The target is a lipoprotein, possibly one domain of it: MKKFAVVLSVPLLLSACAYFQKNPDAGEPVTDTTTQRSVNDVVACLTQVATSHNAAFKSTAIPQGQMLDFGDSNIIKVRSDNGATTYRFYAGKRHVNNLWIETAGKTCAP

The starting antibody Fv, numbered sequentially along each chain, is: VH: QVQLVESGGGLVQPGRSLRLSCAASGFTFSSYGMHWVRQVPGKGLEWVSGISNDGSIIVYADFVKGRFTIARDNAKNSLFLQMNSLRAEDTALYYCAKEPGFNRESDEDDVVWGQGTTVTVSS VL: AIQMTQSPSSLSASVGDRVTITCRTSQTVRKYVNWYQQKPGKAPKLLIYDANKLQSGVPSRFSGSGYGTDFTLTISSLQPEDFATYFCQQDYTLPYAFGQGTKVEIK

This is the structural model for those sequences.
């Protein structure tokens, strides 16, 4: 039991590091705020802002909310948290057609 | 299929102006950000300016800010660079370039460069 | 602005040789380095994007690697049409920046 447990803990730590590198959440968020708007209202606002820039995103359900993928590793996670909504933006590469994403939280998650 | 064709280059004296044009075809021009990049003899490639798909976001390299103005006309599938107060160091081959699309899922989403138009600024 | 330094500035090689070109950045650009090929009188042609992804229609003898500040372009078996100048470029953030180029010449 002791030898088996020690061996397993080393491989699990290495697997966690590799998993973490593939996870888009591995980096630090550029924006990490809260809002009193619901998850649905934040996402609806982001849809309108994206449409005004002739852009779109892919939405995926995550625990308590949505993950919004704008491409090029630009991710917004919006989650319900104890009566409020967390808004986290993880910046990927920046180009002229996506610079609006960095400030969308000021509009959609005030 | 995707094609970018630059025009408007030429020989001008320092302090004069030129307007470069880029005609786009074979893709939905209004969906993509566009850039000007120049190739300076002996110095290589330099990014000059970029403009978002709807024109609402414009960025310039520090060396050209205040002298050049980027613009687009989506109805005419055209990108422009108004270059004022030209200097000898602005002598270069000027390319327009299309940004890639989201995840490069179609041929339309690829990066494309034009063949360039030559600007020569000398007395 | 991010500085991009290519090495070497030029090289001579024979058909069939393995060619390696490096690019170093002054700060991290994560995976966001592109490699371009340029022949005299032609526009740059994209070969590799996101450090290691092969552009459609580009031969598999071209490959890229790197993350952060150190990037490599490799041509596994040099062909006659590969004699050209090669540029790295970061498109992680504006202003975009290019390496000074590496001229690959026939030996």
């Amino acid at each position: 039991m002791k030898k088996f447990a020690v061996v397993l803990s080393v491989p699990l730590l290495l697997s966690a590091c590799a998993y973490f590198q593939k996870n888009p959440d591995a980096g630090e968020p550029v924006t990490d705020t809260t809002t009193q708007r619901s998850v649905n209202d934040v996402v609806a606002c982001l849809t309108q802002v994206a449409t005004s820039h002739n852009a779109a995103f892919k939405s995926t359900a995550i625990p308590q909310g949505q993950m919004l993928d704008f491409g090029d590793s630009n991710i917004i996670k919006v989650r319900s948290d104890n009566g409020a909504t967390t808004y986290r933006f993880y910046a990927g590469k920046r180009h002229v057609n996506n610079l609006w994403i960095e400030t969308a939280g000021k509009t959609c998650a005030p | 299929q995707v094609q970018l064709v630059e025009s408007g280059g030429g020989l001008v004296q320092p302090g004069r102006s030129l307007r470069l044009s880029c005609a786009a075809s074979g893709f939905t021009f209004s969906s993509y950000g566009m850039h000007w990049v120049r190739q300076v003899p002996g110095k290589g490639l330099e990014w000059v300016s970029g403009i978002s798909n709807d024109g609402s976001i414009i960025v310039y390299a520090d060396f050209v800010k205040g002298r050049f103005t980027i613009a687009r006309d989506n109805a005419k599938n055209s990108l422009f660079l108004q270059m004022n107060s030209l200097r000898a160091e602005d002598t270069a081959l000027y390319y327009c370039a299309k940004e890639p699309g989201f995840n490069r899922e179609s041929d339309e989403d690829d990066v494309v460069w034009g063949q360039g138009t030559t600007v020569t600024v000398s007395s | 602005a991010i500085q991009m330094t290519q090495s070497p500035s030029s090289l001579s090689a024979s058909v069939g040789d393995r060619v390696t070109i490096t690019c170093r950045t002054s700060q991290t650009v994560r995976k966001y380095v592109n490699w371009y090929q340029q022949k005299p009188g032609k526009a740059p042609k994209l070969l590799i994007y996101d450090a290691n992804k092969l552009q459609s229609g580009v031969p598999s003898r071209f490959s890229g690697s790197g993350y952060g500040t150190d990037f490599t372009l490799t041509i596994s078996s040099l062909q006659p049409e590969d004699f050209a100048t090669y540029f790295c470029q970061q498109d992680y953030t504006l202003p975009y920046a290019f390496g000074q180029g590496t001229k690959v010449e026939i030996k």

All structures and binding effects here come from computation rather than measurement.

## Round 1

It seems from the model that L to P at position L:94 is favorable to binding (L: and H: mark the antibody's light and heavy chains; target residues have no prefix). The leucine rests against H95, whereas the proline meets L99, and L:D50 gains a salt bridge to K93. Proline may reshape CDR-L3 and shift the fit. The edit is kept.

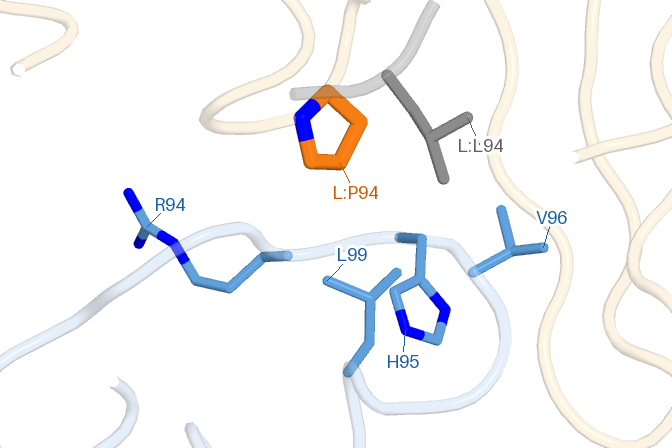
L to P at position L:94 beside R94, H95, V96 and L99, with the old side chain gray, the new orange and the target blue. Only one of the repeated predictions is pictured each time, with dashes for its possible hydrogen bonds; the description keeps to bonds found in a majority of the models.

## Round 2

The binder with D to Q at position L:50 should bind far less avidly than the best design so far. Glutamine gives up the salt bridge to K93 and only grazes D72, while L:Y32 loses its hydrogen bond to S73. A neutral amide is apparently no substitute for the charge, so aspartate stays.

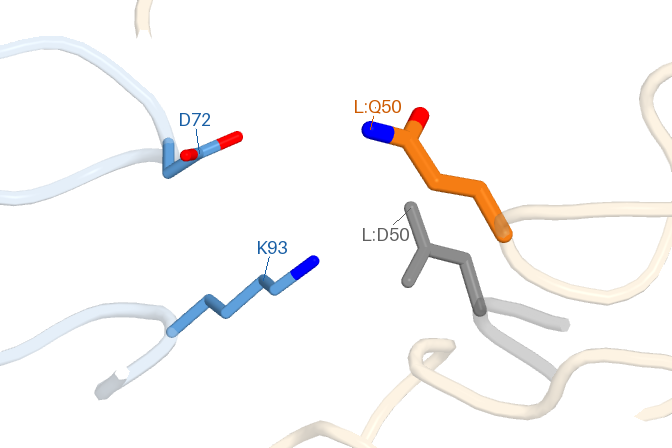
D to Q at position L:50, with D72 and K93.

## Round 3

The variant with Y to T at position L:96 shows reduced predicted binding. The tyrosine lies against R94 and hydrogen-bonds to the backbone of R94 and V96. Threonine, presumably too short to reach, makes no lasting contact. New contacts elsewhere do not make up for it, and the edit is dropped.

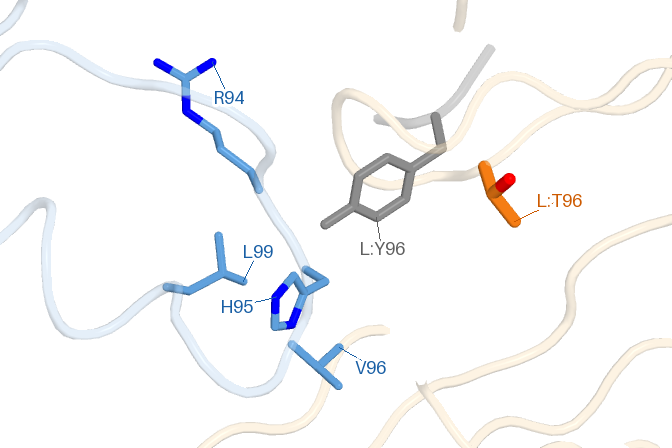
Y to T at position L:96, with R94, H95, V96 and L99.

## Round 4

The modelled effect of Y to L at position L:92 is weaker target engagement. The main-chain pairing with R94 survives, but another hydrogen bond to R94 goes, along with the packing against G92 and R94. The flat ring probably covers this loop better than a branched side chain can. Tyrosine stays.

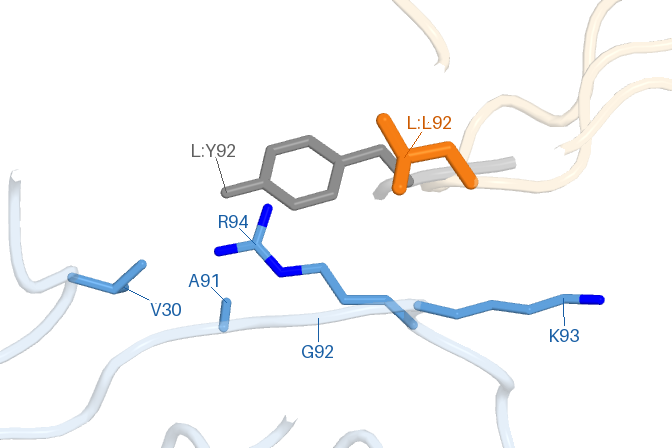
Y to L at position L:92, with A91, G92, K93 and R94.

## Round 5

Introduced into the binder, V to L at position H:59 compromises predicted affinity. Leucine presses against V96 and L99, which valine only brushes, but the bridge from L:D50 to K93 and some light-chain packing are lost. The extra bulk may nudge the target away from more valuable contacts, and valine is retained.

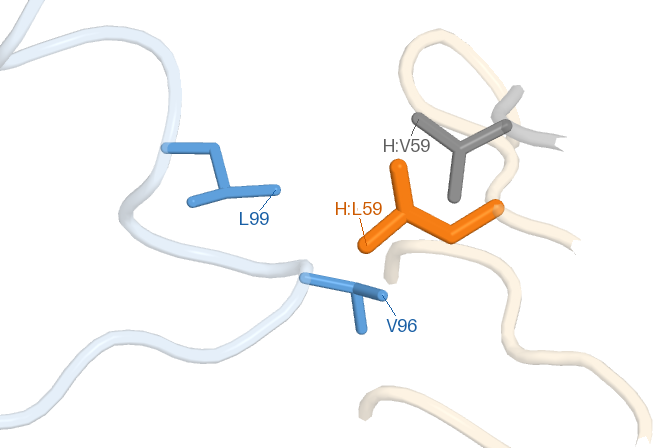
V to L at position H:59, with V96 and L99.

## Round 6

N to K at position H:53 is predicted to stabilize the complex. Both residues sit against N97 and hydrogen-bond to it through their backbone, and the only other change is that H:S31 loses its bond to N97. The contacts do not explain the gain. Lysine is carried forward.

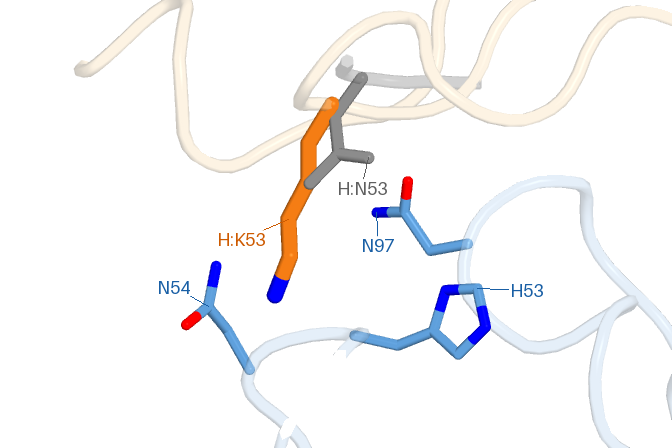
N to K at position H:53, with the target's H53, N54 and N97.

## Round 7

Placed in the best design so far, N to D at position L:52 seems inconsequential for predicted binding. Neither residue makes steady contact from this CDR-L2 position, so the added charge probably has no partner. The edit is not kept.

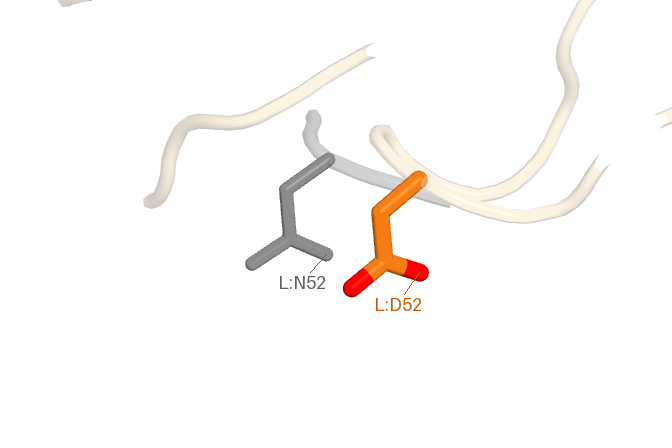
N to D at position L:52, with no target residue near enough to draw.

## Round 8

With Y to N at position L:92, the binder is expected to hold the target much less tightly. Asparagine keeps the main-chain pairing with R94 but loses the packing across A91, G92 and R94. L:R30 picks up G92 as L:Y32 releases it, which apparently cannot replace the ring. Tyrosine stays.

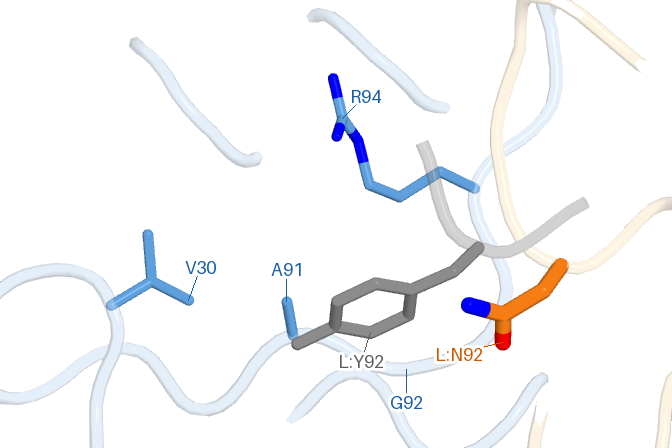
Y to N at position L:92, with V30, A91, G92 and R94.

## Round 9

The variant with F to D at position H:102 shows essentially unchanged binding in the model. In CDR-H3, phenylalanine lies against G71, D72 and H95; aspartate loses that packing and puts a negative charge near D72. This looks costly, so the ring may contribute less than its contacts suggest. The edit is not adopted.

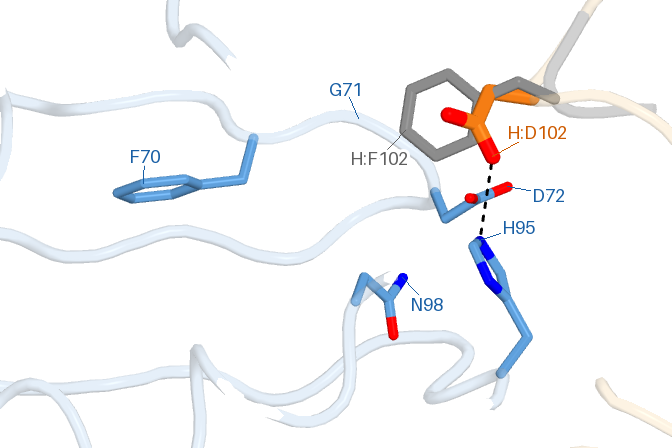
F to D at position H:102, with F70, G71, D72 and H95.

## Round 10

With S to K at position H:31, computed engagement is comparable to that of the best design so far. Either residue only skims N97 from CDR-H1, and the longer, charged side chain finds nothing new. Serine remains.

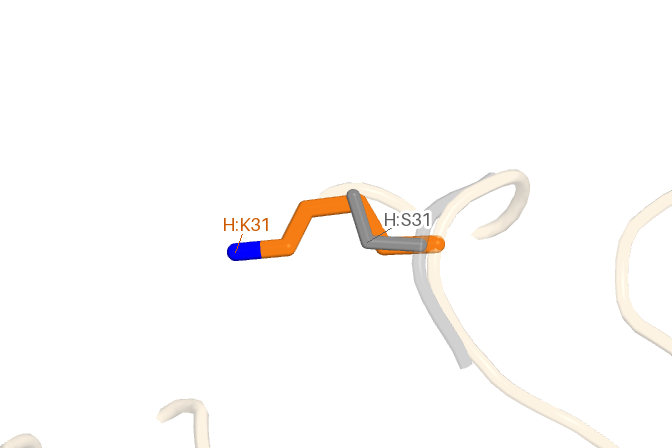
S to K at position H:31, with no target residue near enough to draw.

## Round 11

Introducing F to T at position H:102 improves predicted affinity. Threonine touches only G71, but hydrogen bonds form elsewhere, from H:S31 and H:E99 to N97 and from H:K53 to the backbone of N54. L:D91 loses its salt bridge to K93. A small, neutral residue may let the heavy chain settle without the repulsion aspartate would face at D72. Threonine is carried forward.

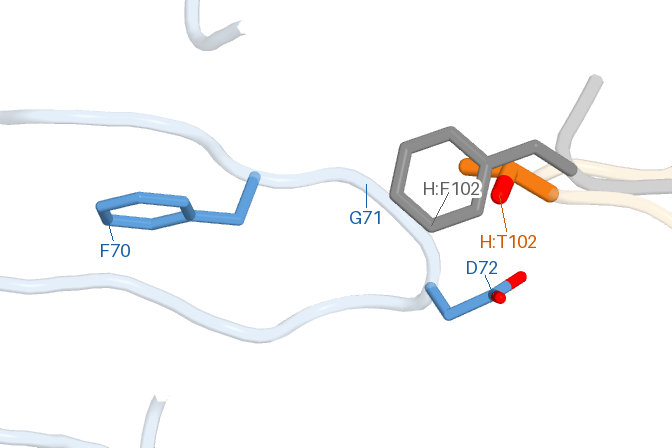
F to T at position H:102, with F70, G71 and D72, and the old binder overlaid on the new pose.

## Round 12

Y to N at position L:92, now alongside H:T102, destabilizes the modelled complex. Packing against A91, G92 and R94 again disappears. L:R30 reaches G92 but also comes near the like-charged R94, and L:Y32 loses its bond to S73. The ring seems to matter in this setting too, and it is retained.

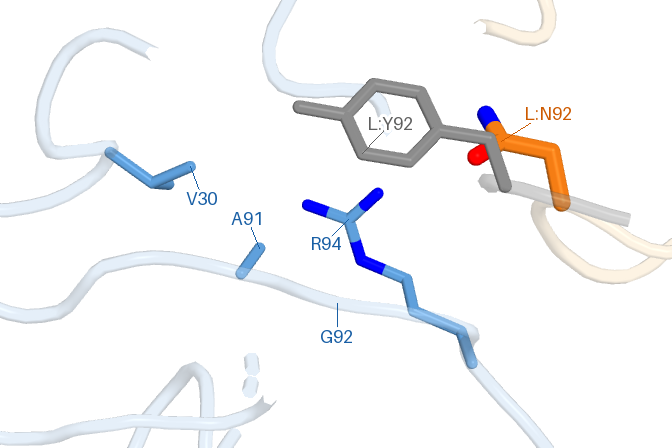
Y to N at position L:92, beside V30, A91, G92 and R94.

## Round 13

It appears that T to R at position H:102 is unfavorable to predicted binding. Arginine gains a salt bridge to D72 and a hydrogen bond to the backbone of F70. However, H:S31 loses its bond to N97, H:K53 its bond to N54, and H:E99 its packing against H95. Accommodating a long side chain probably costs more than the bridge returns. Threonine stays.

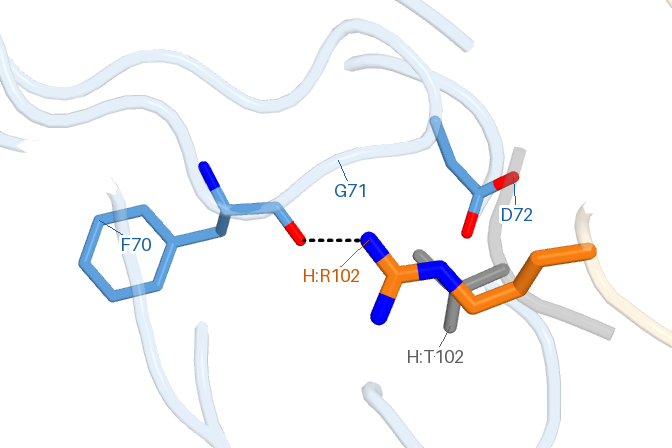
T to R at position H:102, with F70, G71 and D72.

## Round 14

The binder with E to Y at position H:99 is expected to bind far less avidly. Glutamate lies against H95 and hydrogen-bonds to the backbone of V96 and N97, a job well suited to a carboxylate. Tyrosine makes no steady contact, and neighboring H:P100 also comes off H95. The edit is discarded.

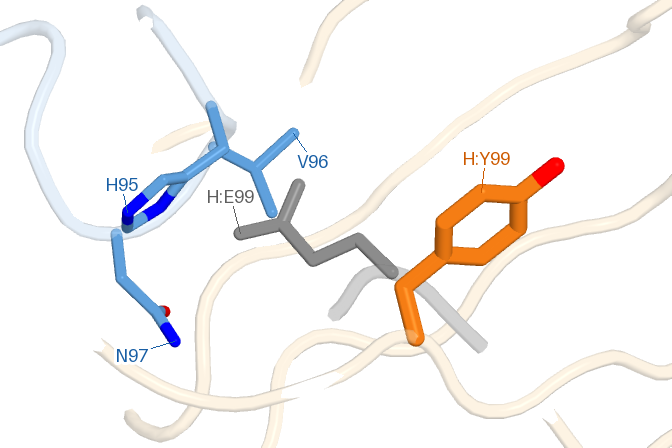
E to Y at position H:99, with the target's H95, V96 and N97.

## Round 15

The variant with D to F at position L:50 shows sharply reduced computed binding. Phenylalanine forfeits the salt bridge to K93 and finds no other partner, and several CDR-H3 contacts go too. L:D91 regains its own bridge to K93 without rescuing the design. As with glutamine, the missing charge is the likely cause. Aspartate is kept.

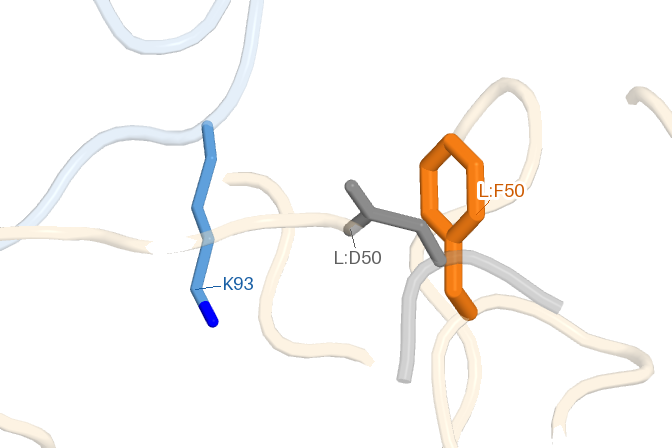
D to F at position L:50, with K93.

## Round 16

P to L at position L:94, a return to the starting residue, leaves predicted engagement about the same. Proline touches L99, while leucine now touches both V96 and L99. Proline's earlier advantage therefore seems to depend on the rest of the design. The edit is not adopted.

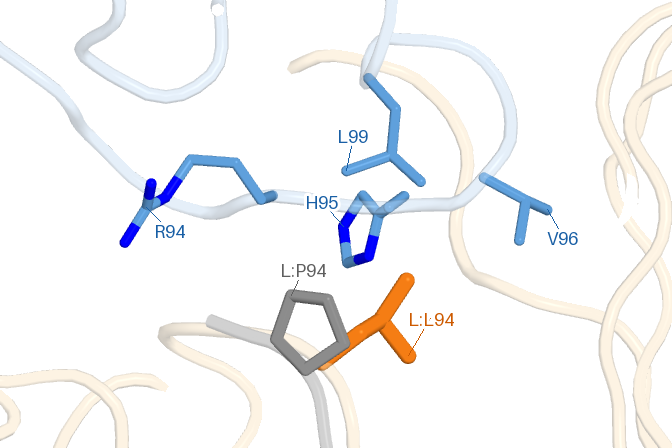
P to L at position L:94, with R94, H95, V96 and L99.

## The resulting design

The best design overall carries L to P at position L:94, N to K at position H:53 and F to T at position H:102. It is predicted to bind far better than the start, and its interface is modelled with confidence.

Its sequence is: VH: QVQLVESGGGLVQPGRSLRLSCAASGFTFSSYGMHWVRQVPGKGLEWVSGISKDGSIIVYADFVKGRFTIARDNAKNSLFLQMNSLRAEDTALYYCAKEPGTNRESDEDDVVWGQGTTVTVSS VL: AIQMTQSPSSLSASVGDRVTITCRTSQTVRKYVNWYQQKPGKAPKLLIYDANKLQSGVPSRFSGSGYGTDFTLTISSLQPEDFATYFCQQDYTPPYAFGQGTKVEIK

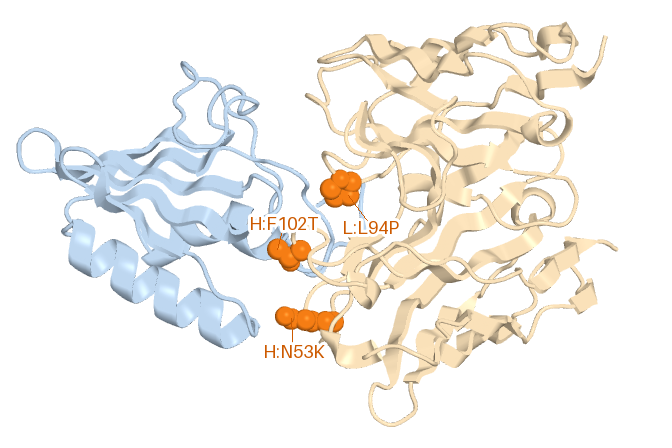
The whole final complex, with the target pale blue, the binder pale orange and the changed side chains as orange spheres.

## What this target wants

The predictions favor a binder that grips the loop from A91 to N97 with both chains. They favor acids at L:50, for K93, and at H:99, for the backbone of V96 and N97. They also favor tyrosines at L:92, to cover A91, G92 and R94, and at L:96, to reach the backbone of R94. L:Y32 against G92 and K93, H:H35 against V96, and H:I57 against L99 and W100 add to the modelled interface, though none was edited.

Around this core, the predictions prefer small, neutral threonine at H:102, valine over leucine at H:59 and, for unclear reasons, lysine at H:53. In the final setting L:94 accepts proline or leucine, and the charges tried at H:31 and L:52 make little difference.

The predictions argue against removing either acid or shrinking either tyrosine. They also argue against adding bulk at H:59 or H:102 for the sake of one local interaction, since those gains come with losses elsewhere in the interface.